Engineer: The target is the pimelyl-ACP methyl ester esterase BioV from Helicobacter, possibly one domain of it: MKKFPNFFSGFCFQNEGVLFEHLANLQMPYSFSGFSYGSILAFRATLQSLKNHQRVQKLNLFSPAFFQNQSPAFLRMQILGYKQNPQNYIKKFLDLCHFNHQNFLKIGTLEELQDLLYFQWNPKDLEWLVAQGVEIEVFLGAKDQVICAESVRRFFTPFAQIRIYANHSHCLQDIRA

The starting antibody Fv, numbered sequentially along each chain, is: VH: EVQLQQSGPVLVKPGASVKISCKASGYTLNSGQMHWVRQSNGKSLEWIGRIFTLSGGASYKHNFKDKASLTVDKSSSTAYMELHSLTSEDSAVYYCARGLFHYWGQGTTLTVSS VL: QAVVTQESALTTSPGETVTLTCRSSTGADAGSVHVNWVQEKPDHLFTGLIAGASYRAPGVPARFSGSLIGDKAALTITGAQTEDEAIYFCALFYDGVWVFGGGTKLTVL

This is the structural model for those sequences.
């Protein structure tokens, strides 16, 4: 299976980078890419590389995990749902993704779910990336049922080039097909 | 450290097109954002648009969508703005600005005279 | 389209603290951290001061600070100096576009 060493997988996903290579060059030098939760991981890797005085020119965010628009009660409900029945929670999550190709799936952990739900994207960090010359691109499906694409667009637009696909899911696949 | 050198002043007739250049120095300027802004009447600033210098993707304020075309030549670290169908109302000083308006070029005076 | 409002002019003295403000007609808003401040000195010399409400650009003196106060963005100069006499613009980001205010002429006497 083709590997992308600077691509970070989403919650419950593995090896799914190939699904996004038509959207961006995942093998570009000095770049990081991530899908969903993997967008947070790619962002953290970008920050770490810059702090170590290493060049980063591109950060690709595919349907970035974004839940700071949600109430504390919503976030708590997600955690309790996972604790009560992890397999049922993951099944419902994958249903919202419109995705069932087992070759790209793994069991996501509670620790990963807590990290992605409570993560706060901070404008100061993004301003710093822009000041360092990092080009940020965000890819969104207008039919995404996991994150609010409009909330993500509004937050990232001053810092990033935004691509919105009118009929695409969280996994950036056309749901009409 | 970051220097933006713009092309010199331009005098043209109405209906003409003009291409303004903005040359950046420094290797970190091969990616990120370049903005274009104009100043009319010596006081007001009007944002025209921005280009992502690595990808070449550009976006414009709606009233400049058919007026301006932004491009970049990565090999020369030079951004360009082409202005079309010029009228006297387009007479202004035009600036390039890097990042989130951190660094500005010296300005290019455009005079459109009939 | 949004209109961004700034004081047209302010006068201060060396050593004084002065605050310039910037407000949107649409109410987008102190919760938006997408505010930039730019200084124009004579002969069209533009320099970025503040990005994203509070990030001071490299080389900008520490007396310049940005903040959000209520529904306004603010640029504060703590201990103004005679070389701070300039025109100060804010830019706010709305719906994919940057909108500049009319500028505040700061006089330091």
């Amino acid at each position: 299976m083709k590997k992308f060493p600077n691509f970070f997988s989403g919650f419950c996903f593995q090896n799914e980078g190939v699904l996004f290579e038509h959207l961006a060059n995942l093998q570009m030098p000095y770049s990081f890419s991530g899908f969903s939760y993997g967008s947070i991981l790619a962002f953290r890797a970008t920050l770490q590389s810059l702090k170590n005085h290493q060049r980063v020119q591109k950060l690709n965010l595919f349907s970035p995990a974004f839940f700071q628009n949600q109430s504390p009660a919503f976030l708590r409900m997600q955690i309790l749902g996972y604790k009560q029945n992890p397999q049922n929670y993951i099944k419902k999550f994958l249903d919202l993704c419109h995705f069932n190709h087992q070759n790209f799936l793994k069991i996501g952990t509670l620790e990963e779910l807590q990290d992605l739900l409570y993560f706060q994207w901070n404008p100061k960090d993004l301003e710093w990336l822009v000041a360092q010359g990092v080009e940020i691109e965000v890819f969104l499906g207008a039919k995404d049922q996991v994150i609010c694409a409009e909330s993500v667009r509004r937050f990232f637009t001053p810092f990033a080039q935004i691509r919105i696909y009118a009929n695409h899911s969280h996994c950036l696949q056309d749901i009409r097909a | 450290e970051v220097q933006l050198q713009q092309s010199g002043p331009v005098l043209v007739k109405p209906g003409a097109s003009v291409k303004i250049s903005c040359k950046a120095s420094g290797y970190t300027l091969n990616s990120g954002q370049m903005h274009w802004v104009r100043q009319s009447n010596g006081k007001s600033l009007e944002w025209i648009g921005r280009i992502f210098t690595l990808s070449g993707g550009a976006s414009y304020k709606h009233n400049f969508k058919d007026k301006a075309s932004l491009t970049v030549d990565k090999s020369s670290s030079t951004a360009y703005m082409e202005l079309h169908s010029l009228t006297s109302e387009d007479s202004a000083v035009y600036y390039c600005a890097r990042g989130l308006f951190h660094y500005w070029g010296q300005g290019t005076t455009l005079t459109v005279s009939s | 389209q949004a209109v961004v409002t700034q004081e047209s002019a302010l006068t201060t003295s060396p050593g004084e603290t002065v605050t310039l403000t910037c407000r949107s007609s649409t109410g987008a808003d102190a919760g938006s951290v997408h505010v930039n401040w730019v200084q124009e000195k004579p002969d069209h010399l533009f320099t970025g001061l503040i990005a994203g409400a509070s990030y001071r650009a490299p080389g900008v003196p520490a007396r310049f600070s940005g903040s959000l106060i209520g529904d306004k963005a603010a640029l504060t100069i703590t201990g103004a100096q005679t070389e701070d006499e300039a025109i100060y613009f804010c830019a706010l980001f709305y719906d994919g576009v940057w909108v500049f205010g009319g500028g505040t002429k700061l006089t330091v006497l």

Analyst: Every structure and binding outcome here is a computed prediction, not a measurement.

Engineer: Light-chain Gly52, in CDR-L2, has no steady target contact. Does G52H favor or disfavor complex formation?

Analyst: It is predicted to disfavor it. Histidine packs against the target's Pro123, so the contacts don't explain the loss. Its bulk may suit the loop poorly.

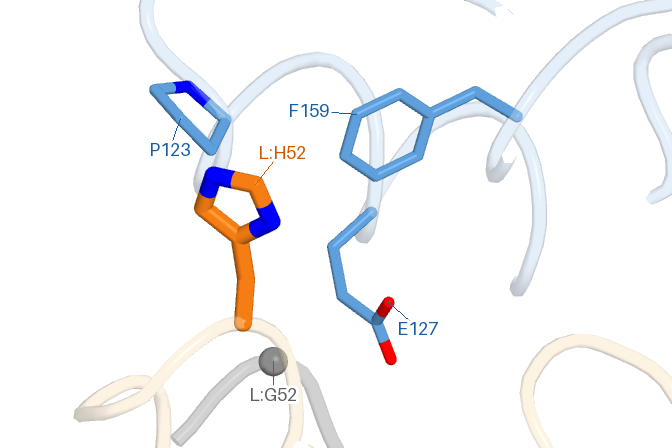
Light-chain G52H near target Pro123, Glu127 and Phe159, with the old side chain gray, the new one orange and target residues blue. Dashes in these pictures mark polar contacts in a single prediction; the text goes by what most predictions agree on, which may be fewer bonds.

Engineer: What's the binding verdict on light-chain H34Y/A53I? His34, in CDR-L1, rests on the target's Pro158 and Phe159, while Ala53 has no stable contact.

Analyst: No real change is predicted. Tyrosine keeps both contacts and adds the target's Pro123, and isoleucine only grazes its Glu127. One ring seems to stand in for another. The starting design remains the current lead.

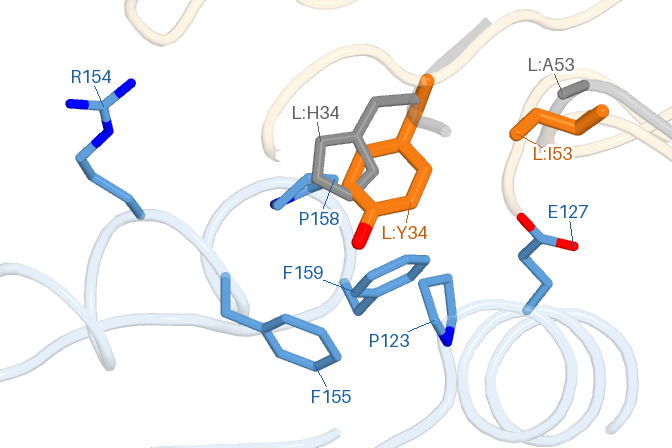
Light-chain H34Y/A53I with target Pro123, Glu127, Pro158 and Phe159.

Engineer: Heavy-chain Ser31, in CDR-H1, lies against the target's Gln57 and hydrogen-bonds to its Gly133 backbone. Would binding suffer with S31D?

Analyst: Yes, predicted binding suffers badly. Aspartate gains a salt bridge to the target's Arg55 and touches Gln57 and Gly133, but the Gly133 hydrogen bond goes. So does the backbone bond from heavy-chain Gly32 to the target's Glu135. An exposed salt bridge probably cannot repay those losses.

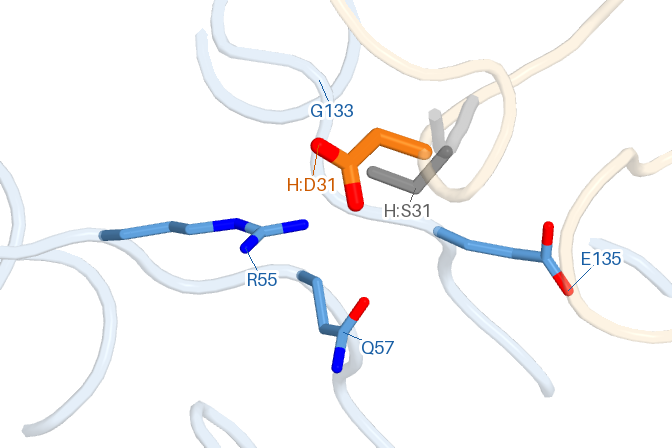
Heavy-chain S31D with target Arg55, Gln57, Gly133 and Glu135.

Engineer: Is the complex favored by heavy-chain S31R with light-chain H34A? They replace that same serine and the ring on the target's Pro158 and Phe159.

Analyst: It is disfavored in the model. Arginine puts positive charge beside the target's Arg55, and the bonds from heavy-chain positions 31 and 32 vanish again. Alanine keeps only Pro158. Either substitution could be responsible, and new contacts elsewhere don't compensate.

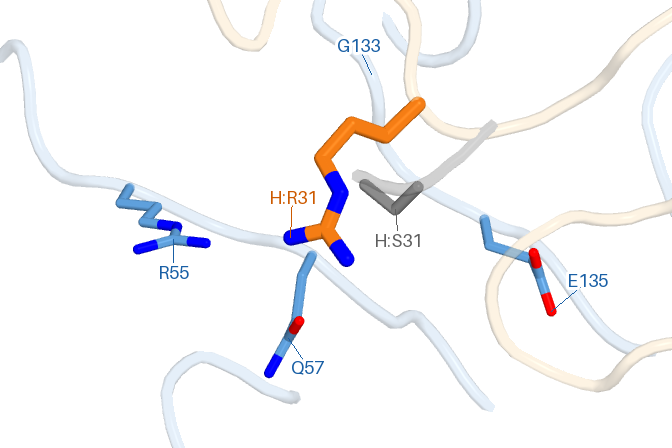
Heavy-chain S31R with target Arg55, Gln57, Gly133 and Glu135.

Engineer: Heavy-chain Ser55, in CDR-H2, hydrogen-bonds to the target's Glu135 and Gln161, with a backbone bond to Glu135 as well. What's the verdict on S55H?

Analyst: Unfavorable, with weaker binding expected. Histidine still bonds to Glu135 but gives up the backbone bond and Gln161. The ring is probably too large to bridge these strand residues as a small hydroxyl does.

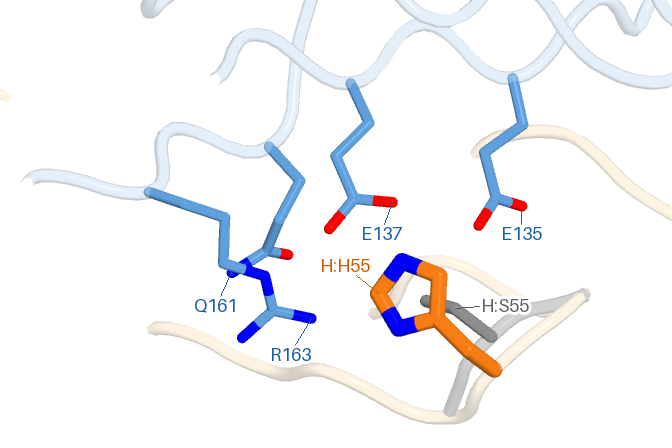
Heavy-chain S55H with target Glu135, Glu137, Gln161 and Arg163.

Engineer: Would heavy-chain T53L with light-chain H34Y hurt binding? Thr53, in CDR-H2, just brushes the target's Glu135, and His34 sits on its Pro158 and Phe159.

Analyst: No, predicted binding improves, and this becomes the current lead. Leu53 bonds to Glu135 through its backbone, Tyr34 packs on Phe159, and light-chain Tyr55 now meets the target's Trp128. Leucine may help by settling the loop's shape. H34Y was part of a neutral pair earlier, but neither substitution is isolated, so they share the credit.

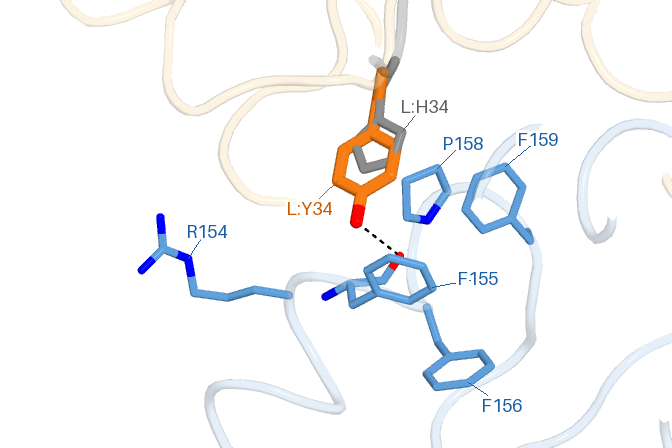
Light-chain H34Y with target Phe155, Pro158 and Phe159.

Engineer: Heavy-chain Arg50 hydrogen-bonds to the backbone of target Thr157 and Pro158, and light-chain Phe93 packs on both. Do heavy-chain R50T and light-chain F93R together favor the complex?

Analyst: They are predicted to disfavor it strongly. No reliable binding pose emerges, so new contacts can't be read. Threonine is probably too short for arginine's bonds, and a charged side chain may suit the proline surface poorly, but the effects can't be separated.

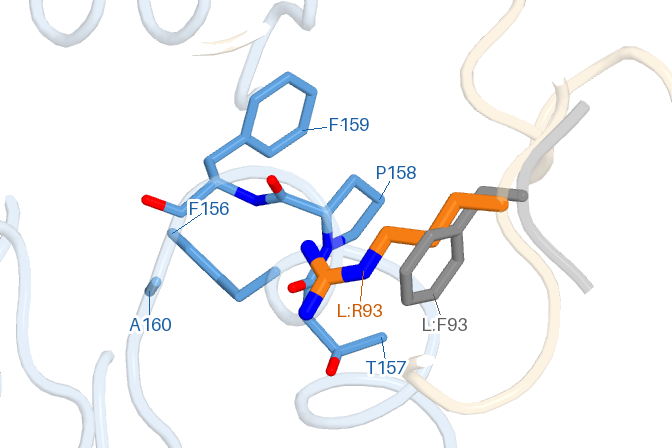
Light-chain F93R, laid onto the earlier design's pose, with target Thr157, Pro158 and Phe159.

Engineer: What's the verdict on heavy-chain S31K/G57T? Ser31 still holds the target's Gln57 and Gly133, and Gly57 is in faint contact with its Gln161.

Analyst: Much weaker binding is predicted. Lysine touches Gly133 without a hydrogen bond, and threonine packs on Gln161. Heavy-chain Gly32 and Leu53 both lose their backbone bonds to the target's Glu135. Threonine may contribute, but the Gly32 bond has broken with each replacement of Ser31, suggesting that serine helps position the loop.

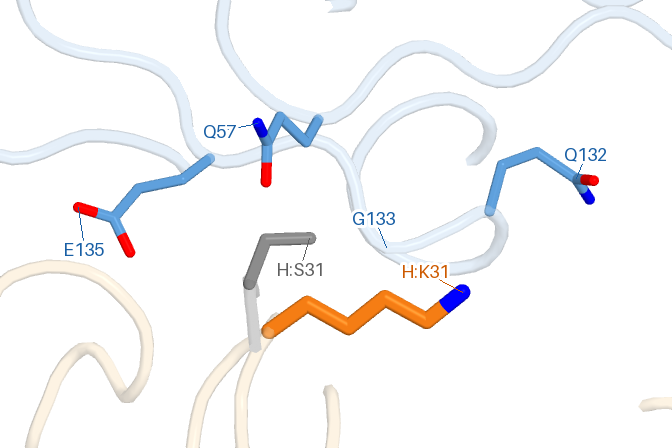
Heavy-chain S31K with target Gln57, Gly133 and Glu135.

Engineer: Light-chain Gly96, in CDR-L3, makes no consistent target contact. Would binding suffer with G96N?

Analyst: No, it is expected to hold steady. Asparagine hydrogen-bonds to the target's Arg153, perhaps merely replacing a bond to water. The current lead stays.

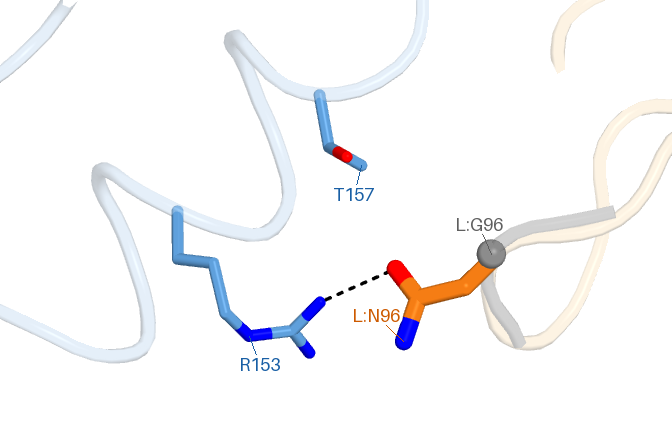
Light-chain G96N with target Arg153 and Thr157.

Engineer: Does heavy-chain S55T favor or disfavor the complex? Ser55 still bonds to the target's Glu135 and Gln161.

Analyst: It is predicted to favor it, and this design becomes the current lead. Threonine keeps the backbone bond to Glu135 and the bond to Gln161, though its side chain lets go of Glu135. Heavy-chain Gln33 gains a bond to the target's Pro158 backbone, and heavy-chain Leu54 packs on Glu135. Unlike histidine, threonine retains a compact hydroxyl, and its branching may steady the loop.

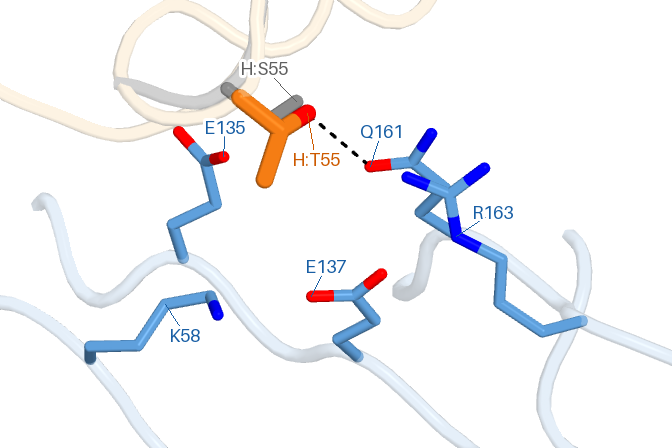
Heavy-chain S55T with target Lys58, Glu135 and Gln161.

Engineer: What's the verdict on heavy-chain F101L with light-chain G96N? Neither Phe101, in CDR-H3, nor Gly96 steadily touches the target.

Analyst: Predicted binding is about the same, so neither is kept. Leucine also makes no lasting contact. Asparagine now bonds to the target's Arg153 and Thr157, again without apparent benefit.

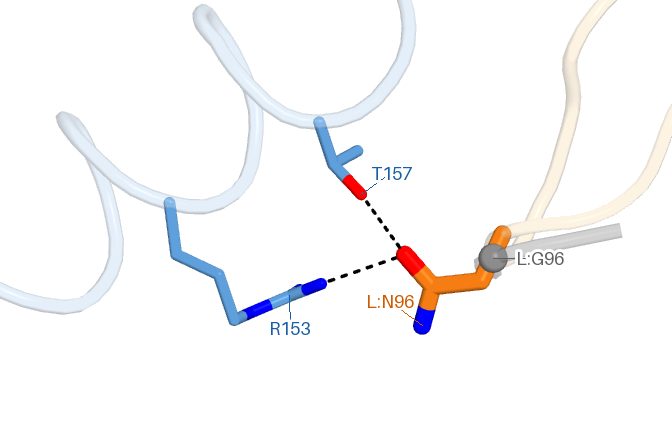
Light-chain G96N with target Arg153 and Thr157.

Engineer: Heavy-chain Gly32 has its backbone bond to the target's Glu135, and heavy-chain Leu100 packs on target Glu127, Val130 and Phe159. Would G32N/L100T weaken binding?

Analyst: Yes, severely, in the prediction. Asparagine keeps the Glu135 bond and adds packing and a hydrogen bond at Val130. Threonine retains only Glu127, however, and heavy-chain Gln33 loses its bond to the Phe159 backbone. Crowding at position 32 and lost hydrophobic cover at 100 are both plausible causes.

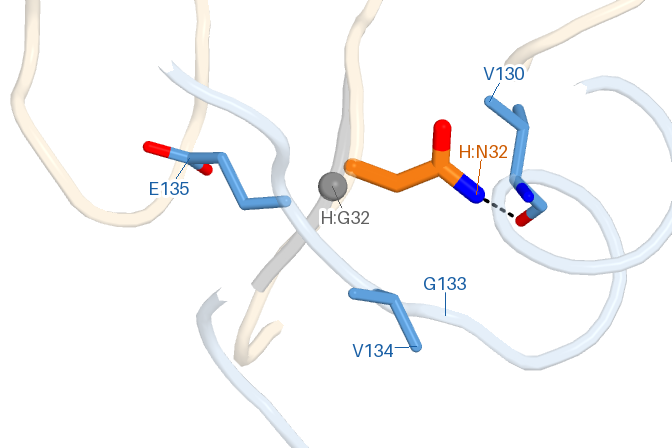
Heavy-chain G32N with target Val130, Gly133, Val134 and Glu135.

Engineer: Is the complex favored by heavy-chain G32I alone, replacing that glycine beside the target's Glu135?

Analyst: It is heavily disfavored in the model. Isoleucine packs on the target's Gly133, Val134 and Glu135, but the position's backbone bond disappears. Heavy-chain Ser31, Gln33 and Leu53 also lose bonds to the target's Gly133, Phe159 and Glu135, respectively. As with asparagine, a side chain here seems to disturb a close fit.

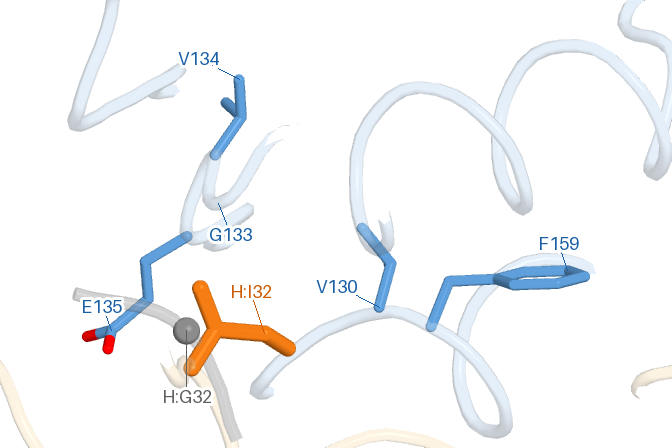
Heavy-chain G32I with target Gly133, Val134, Glu135 and Phe159.

Engineer: What's the verdict on heavy-chain F101L with light-chain G31D? Neither Phe101 nor Gly31, in CDR-L1, has a stable target contact.

Analyst: No real change is expected. Neither replacement engages the target, which likely explains the indifference. The current lead stays.

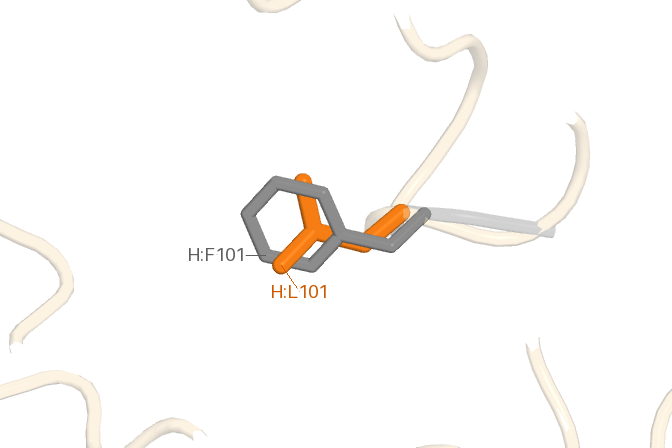
Heavy-chain F101L, with no target residue close enough to be drawn.

Engineer: Which design is best overall?

Analyst: The one carrying heavy-chain T53L/S55T and light-chain H34Y. It has a confidently modelled interface and is predicted to bind far better than the start.

Its sequence is: VH: EVQLQQSGPVLVKPGASVKISCKASGYTLNSGQMHWVRQSNGKSLEWIGRIFLLTGGASYKHNFKDKASLTVDKSSSTAYMELHSLTSEDSAVYYCARGLFHYWGQGTTLTVSS VL: QAVVTQESALTTSPGETVTLTCRSSTGADAGSVYVNWVQEKPDHLFTGLIAGASYRAPGVPARFSGSLIGDKAALTITGAQTEDEAIYFCALFYDGVWVFGGGTKLTVL

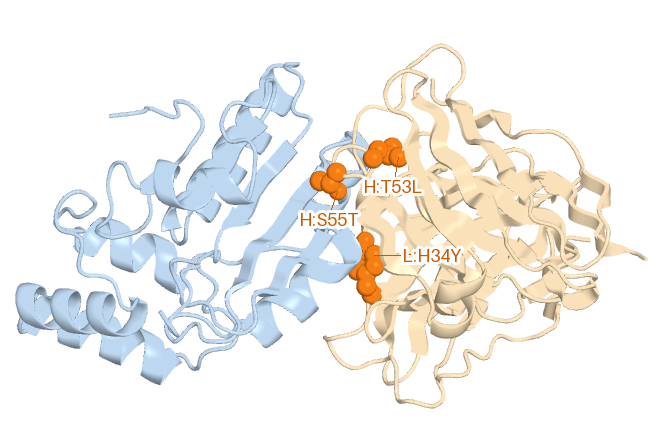
The whole final complex, with the target pale blue, the binder pale orange and side chains that differ from the start as orange spheres.

Engineer: What does this target want from a binder?

Analyst: The predictions favor a close backbone fit around the target's Glu135, which takes hydrogen bonds from heavy-chain positions 32, 53, 54 and 55. That fit is best with serine at 31, glycine at 32, leucines at 53 and 54, and a small hydroxyl at 55, preferably threonine, reaching the target's Gln161. Heavy-chain Phe52 packs alongside.

At the target's Thr157 to Phe159, they favor heavy-chain Gln33 and Arg50 as donors to the backbone, with aromatic cover from light-chain Tyr34 and Phe93. In the final model, Tyr34 also hydrogen-bonds to the target's Glu127, while hydrophobic heavy-chain Leu100 spans Glu127, Val130 and Phe159. Several of these residues were changed only in pairs or not at all, so their individual importance is inferred.

The predictions argue against long or charged side chains at heavy-chain 31, added bulk at heavy-chain 32, histidine at heavy-chain 55 or light-chain 52, and replacing heavy-chain Arg50 and light-chain Phe93 together. Extra peripheral hydrogen bonds bring little, and new contacts that come at the cost of the backbone network tend to leave predicted binding weaker.